User: How can a nanobody grip a surface that mixes greasy patches with charged and polar groups? The target is the PTS system N-acetylmuramic acid-specific EIIBC component from Enterobacteriaceae, possibly just one domain of it.

Target: MDKTAALASDILRGIGGEQNILRLENCMTRVRVEVQDDSQLDIPRLKALPGVSGYVKQGEQHQLIVGPGKAAQVVDAMRVQIAAGGVKPDDAMARTKIRGESEV

Starting nanobody: QVQLVESGGGLVQAGGSLRLSCTASGRTSSIYSMAWFRQAPGKEREFLATVFWSDDSTYYMDSVKGRFTISRDKGKNTVYLQMDSLKPEDTAVYYCTALALDDGLRHYWGQGTQVTVSS

The two are predicted to dock like this:
Amino acid sequence: MDKTAALASDILRGIGGEQNILRLENCMTRVRVEVQDDSQLDIPRLKALPGVSGYVKQGEQHQLIVGPGKAAQVVDAMRVQIAAGGVKPDDAMARTKIRGESEV
Amino acid sequence: QVQLVESGGGLVQAGGSLRLSCTASGRTSSIYSMAWFRQAPGKEREFLATVFWSDDSTYYMDSVKGRFTISRDKGKNTVYLQMDSLKPEDTAVYYCTALALDDGLRHYWGQGTQVTVSS
Repeated sequence: MDKTAALASDILRGIGGEQNILRLENCMTRVRVEVQDDSQLDIPRLKALPGVSGYVKQGEQHQLIVGPGKAAQVVDAMRVQIAAGGVKPDDAMARTKIRGESEV
Repeated sequence: QVQLVESGGGLVQAGGSLRLSCTASGRTSSIYSMAWFRQAPGKEREFLATVFWSDDSTYYMDSVKGRFTISRDKGKNTVYLQMDSLKPEDTAVYYCTALALDDGLRHYWGQGTQVTVSS
């Protein structure tokens, strides 16, 4: 996984996953996200990520400073990872039933 | 709540072409992107391509890049997958998905359409 894809994955995890996202965008230097539940953000972990130089909250928007030219690449990778990460409900139900048979 | 219906699957010879369609209905105003997946018998479901509503940008997995083209008809809430230079390994059930804002981003799935590529 290249460094941009790895950073995108780590940010997604640190903001509580796609189900916590209300809006995702960027400016030249910052990844900008609005979320449902601020308590799901792991801000210390996000600030420690390689490639993140800062964190700012402006109003309801959480912003990760990643530098010029990088923010769009990271958000594009995040959008693709969200689109690719879907789990079909019927498959999830089938796997749950199989695992449920083995649970005691 | 978004409902998706795929169509256009069928039997085609290797080297041939096929065009799949997927029409969204329901709460379609909240769609963020639509995408295609496929699942061959006995294999994990595979993401293929997506198109984003905000800027019409597209992304393709390397396995289909250059052979498959995703496109959309914004007025009809429909996406297409044009599949060219088909190979027997493209045989699978093809699924349309939508990513929509519904208390966070949620995935919706169609029932799938069978594509069979004979050698």

Reply: It has to cover the nonpolar side chains while finding partners for the polar groups it buries. Here the target offers L22, V80, I82, A83 and A84 alongside E18, Q19, Q36 and R79. Numbering runs sequentially along each chain, with no antibody scheme. All structures and binding effects here are computed, not measured.

User: The starting nanobody is our working design. Is the Y59N+D103A variant a stronger binder or a weaker one?

Reply: Much weaker, by prediction. In the working design, Y59 in CDR2 rests against target V80, while D103 in CDR3 only grazes target Q19 and Q36. The variant has no reliable modelled pose. Losing the ring over V80 is a plausible cause, but this round cannot separate the two replacements.

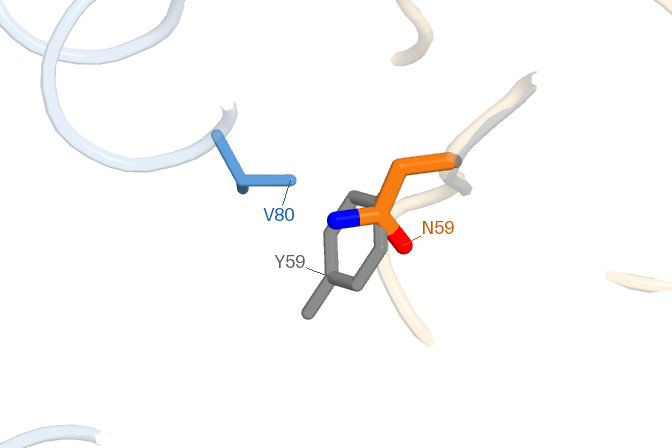
Y59N near target V80, with the variant overlaid on the earlier pose, the old side chain gray, the new one orange and target residues blue. In every panel, a dashed line is a polar contact in that particular model; the text goes by what most predictions agree on, which may be fewer bonds.

User: Is Y32F+L101V a favourable change?

Reply: Yes, it is predicted to be favourable, and it becomes the working design. Position 32 in CDR1 still lies against target R79 after shedding its hydroxyl, and position 101 in CDR3 still meets target L22 with a shorter side chain. The partners are unchanged, so the contacts explain little, and neither replacement can claim the gain alone.

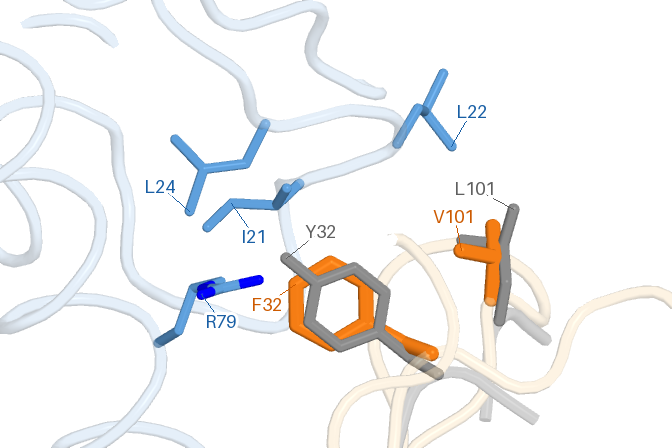
Y32F+L101V with target I21, L22, L24 and R79.

User: What is the effect of Y59V on binding?

Reply: Negative, and the predicted drop is large. Valine still touches target V80, but it probably cannot supply the reach and broad face of a ring. Contacts shift elsewhere too: the binder's L105 leaves the side of target E18, while its G104 gains a backbone hydrogen bond to target Q36 and its W109 meets target P89. Y59 stays.

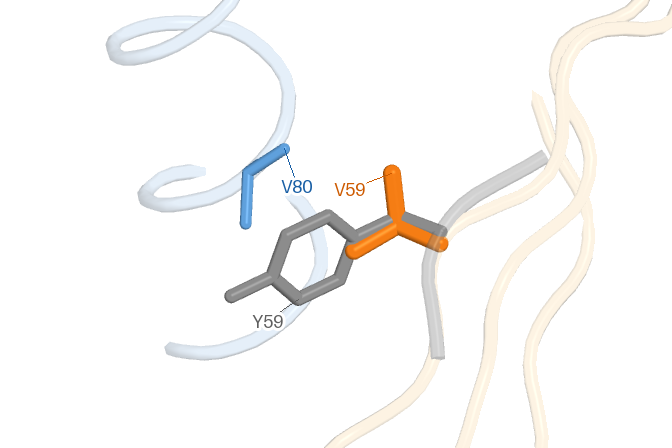
Y59V beside target V80.

User: Rate D103G: helps, hurts or neutral?

Reply: It helps in the prediction and is carried forward. The aspartate only skims target Q19 and Q36, and glycine is similarly marginal, now also brushing target L22. No firm new contact explains the gain. Glycine may let CDR3 bend more comfortably, or it may help to remove a charge that has no partner on the target.

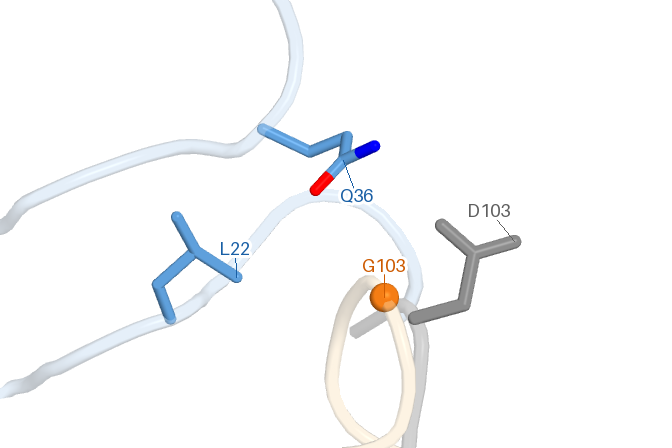
D103G near target L22 and Q36.

User: Would swapping the working design for S57E+G104K improve our hit?

Reply: No, a large setback is predicted. S57 in CDR2 hydrogen-bonds to target R79, whereas glutamate hardly reaches that arginine despite its complementary charge. In CDR3, G104 sits close to target E18, Q19, I21, L22 and Q36. Lysine there leans on Q36, and neighbouring L105 loses both its backbone hydrogen bond and its packing with target E18. Crowding of the loop is plausible, though either replacement could contribute.

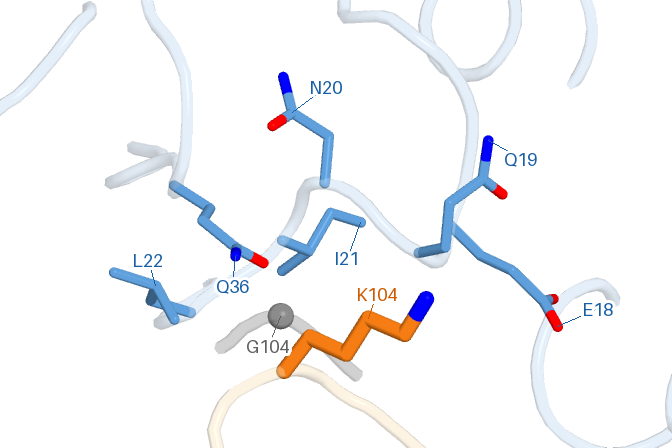
G104K among target E18, Q19, N20, I21, L22 and Q36.

User: Would L99V outcompete the working design for the target?

Reply: Plausibly it would, by the prediction, so V99 is kept. This CDR3 position contacts target I82 as either leucine or valine, but with valine the binder's F32 reaches I82 as well. The shorter side chain seems to leave room for the ring, so that both share one hydrophobic patch.

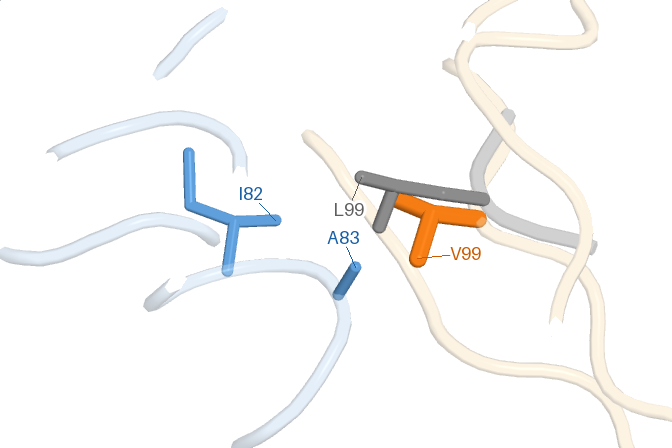
L99V next to target I82 and A83.

User: Does G104L make a stronger binder or a weaker one?

Reply: A far weaker one is predicted. In the current working design, the G104 backbone hydrogen-bonds to target Q36, and leucine presses against that residue instead. The binder's H107 gains packing with target E18 and I82, but F32 loses target I82, V101 loses target L22, and S57 loses its bond to target R79. Such scattered losses suggest that a bulky side chain here unseats the wider interface, which would also fit the lysine result.

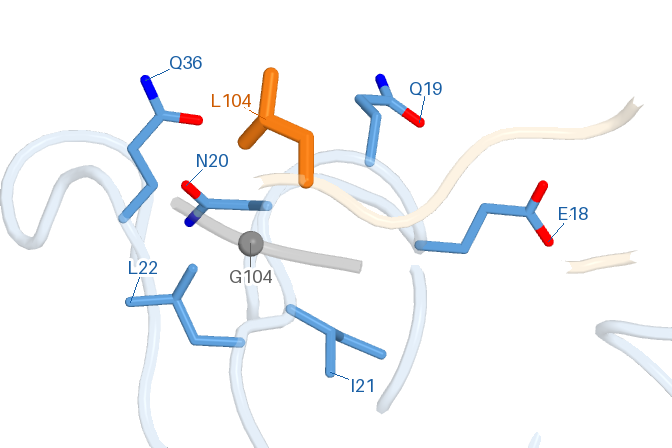
G104L among target E18, Q19, N20, I21, L22 and Q36.

User: Is Y59F favourable for binding?

Reply: It is predicted to be neutral, so the working design keeps tyrosine. Phenylalanine covers target V80 just as tyrosine does. Set beside the heavy cost of valine, this suggests that the aromatic ring matters and the hydroxyl is dispensable.

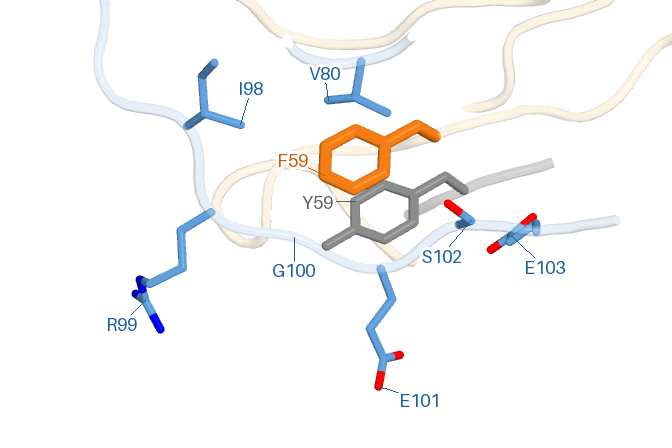
Y59F with target V80 and the stretch from I98 to E103.

User: What does F32Y+H107T do to binding?

Reply: Negative, as modelled. H107 in CDR3 hydrogen-bonds to target E18 and the backbone of target I82, and lies against target A83 and G86. Threonine, probably too short to span them, holds no lasting contact. Tyrosine at 32 keeps target R79 but gives up I82. The binder's V101 also loses target L22, and the bond to target Q36 passes from G104 to G103. Both replacements remove contacts, so the cost cannot be assigned to one.

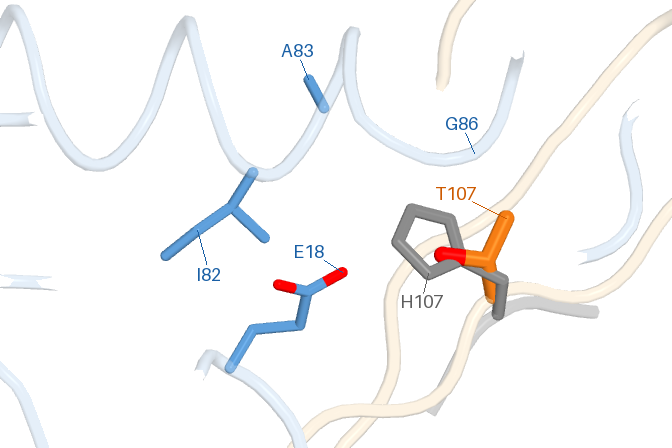
H107T with target E18, I82, A83 and G86.

User: Does D102E help, hurt or make no difference?

Reply: It makes no real difference in the prediction, and D102 remains. Neither acid makes a persistent contact with the target from this CDR3 position, so lengthening the side chain while keeping its charge has little to act on.

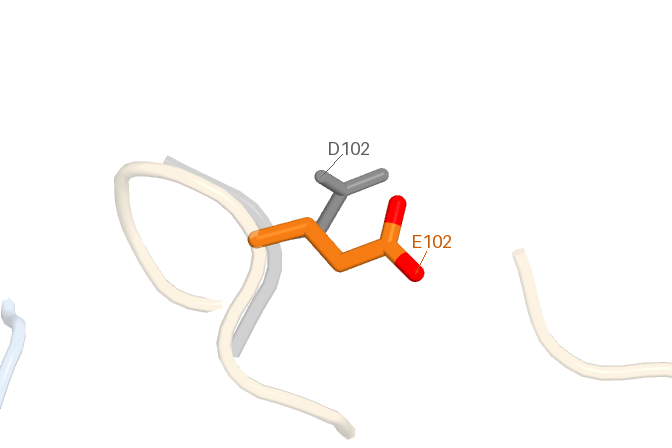
D102E, with no target residue close enough to be drawn.

User: Would moving to F32Y+V101I be an improvement?

Reply: No, it is a predicted setback. Tyrosine again keeps target R79 without reaching I82, perhaps because its hydroxyl suits that nonpolar spot poorly. Isoleucine, although larger than valine, makes only glancing contact with target L22, and the binder's G104 loses its bond to target Q36. The pattern favours F32 and V101 as a pair, without showing which matters more.

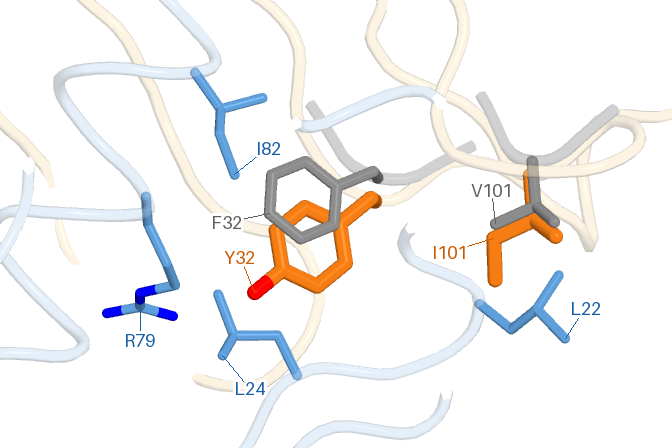
F32Y+V101I with target L22, L24, R79 and I82.

User: Would F32N+S54R outcompete the working design?

Reply: No, it is expected to lose by a wide margin. Asparagine at 32 keeps neither of the ring's contacts with target R79 and I82. S54 in CDR2 hydrogen-bonds to R79, and arginine there puts one positive charge against another. The binder's S57 also loses its bond to R79, and the bond to target Q36 moves from G104 to G103. Lost packing and charge repulsion are both credible causes.

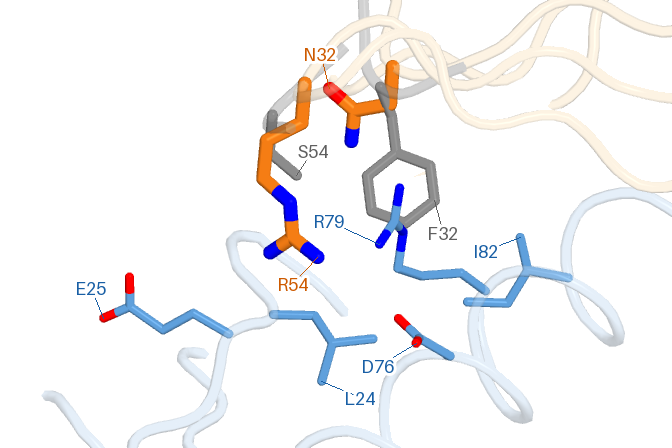
F32N+S54R with target L24, E25, D76, R79 and I82.

User: Stronger or weaker with R106L+H107V?

Reply: Weaker, according to the prediction. R106 in CDR3 lies along target Q19 and hydrogen-bonds to its backbone, while leucine scarcely meets it. Valine at 107 loses all of histidine's contacts with target E18, I82, A83 and G86. The pose shifts, and G103 takes over the bond to target Q36 from G104. Neither nonpolar side chain can supply the lost hydrogen bonds, which probably contributes, though their separate costs are unknown.

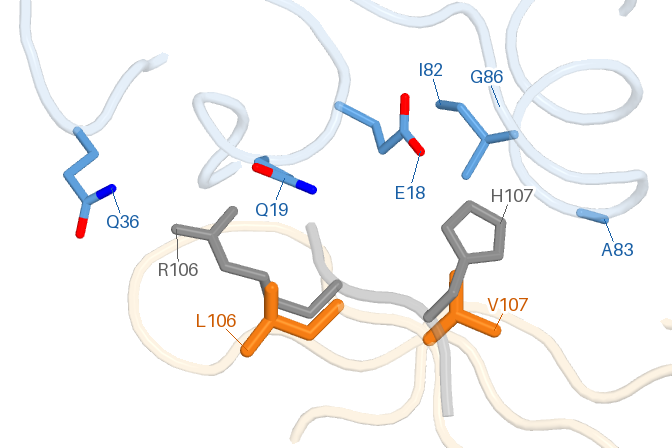
R106L+H107V with target E18, Q19, Q36, I82, A83 and G86.

User: Is S54D+S57G a favourable change?

Reply: It is computed to be neither favourable nor harmful, so both serines stay. Aspartate at 54 turns a hydrogen bond with target R79 into a salt bridge, while glycine at 57 gives up its hydrogen bond to the same arginine. A gain and a loss may cancel, or both may be small.

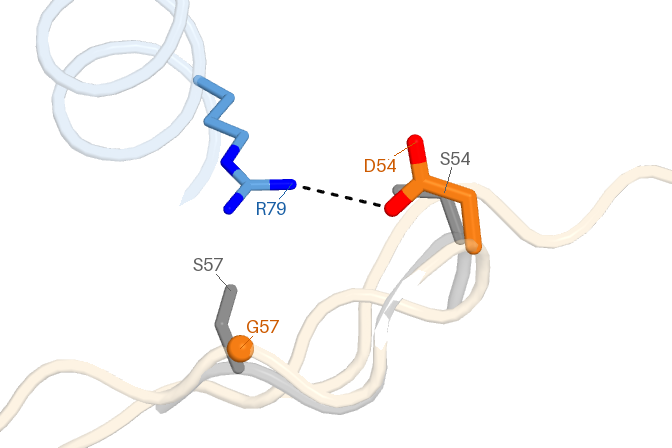
S54D+S57G around target R79.

User: What is the verdict on T50M+L105T?

Reply: Negative, and strongly so in the prediction. T50 in CDR2 sits against target A83. L105 in CDR3 nestles against target E18, I21 and I82, and forms backbone-to-backbone hydrogen bonds with E18 and I21. The variant finds no dependable pose, so its contacts cannot be read. Methionine may be too long for the space at A83, or threonine too small and polar to stand in for leucine.

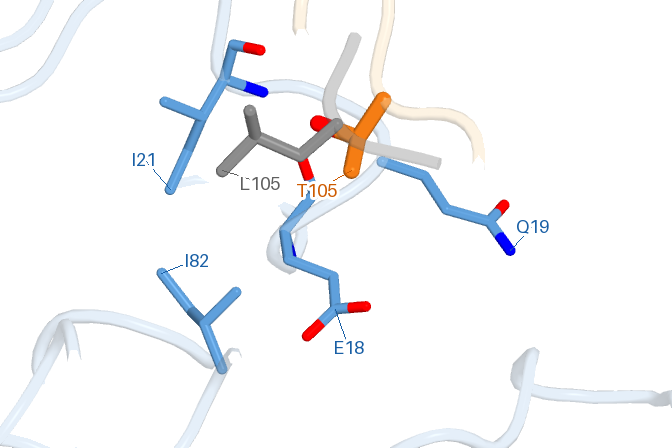
L105T with target E18, Q19, I21 and I82, the variant overlaid on the earlier pose.

User: How does F52M rate: helpful, harmful or neutral?

Reply: Neutral, by prediction, and F52 is retained. This CDR2 ring spans target R79, V80 and A83, whereas methionine keeps only R79. The binder's F32 and S57 also lose their contacts with R79. However, its Y59 now touches target D76 and hydrogen-bonds to both D76 and R79, which may compensate.

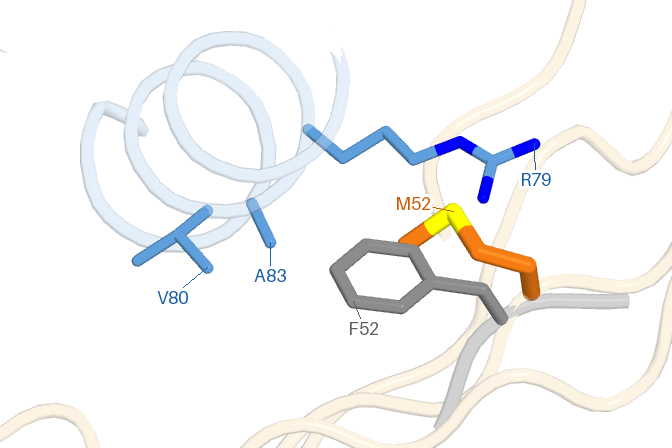
F52M with target R79, V80 and A83.

User: Which design comes out best overall?

Reply: The one carrying Y32F+L99V+L101V+D103G. It is predicted to bind far better than the start, with a confidently modelled interface.

Final nanobody: QVQLVESGGGLVQAGGSLRLSCTASGRTSSIFSMAWFRQAPGKEREFLATVFWSDDSTYYMDSVKGRFTISRDKGKNTVYLQMDSLKPEDTAVYYCTAVAVDGGLRHYWGQGTQVTVSS

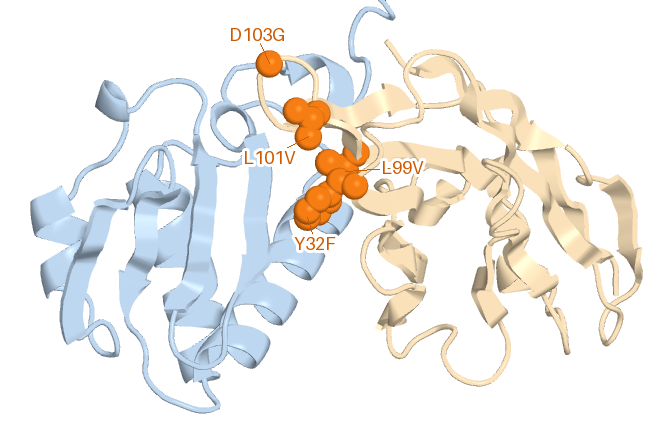
The final complex, with the target pale blue, the binder pale orange and side chains that differ from the start shown as orange spheres.

User: So what does this target want from a binder?

Reply: The predictions favour closely fitted nonpolar contacts: F32 and a compact V99 sharing target I82, V101 on target L22, and an aromatic ring at 59 over target V80. Position 52 tolerates methionine as well as phenylalanine. The binder's F37, F47 and T50 cover target A83 and A84, and W109 meets target G86, though none is tested alone.

Around target R79, the favoured design offers hydrogen-bond acceptors and negative charge through S54, D55 and S57. In CDR3, the predictions favour glycine at 103 and 104, followed by L105 against target E18, I21 and I82, R106 bonding to target Q19, and H107 bridging target E18 and I82. Support for those last three comes from their contacts and from paired replacements.

The clearest things to avoid are bulk at 104 and a small side chain at 59. With less certainty, the predictions also disfavour positive charge beside target R79, polar groups at 32, and shorter side chains at 105 to 107.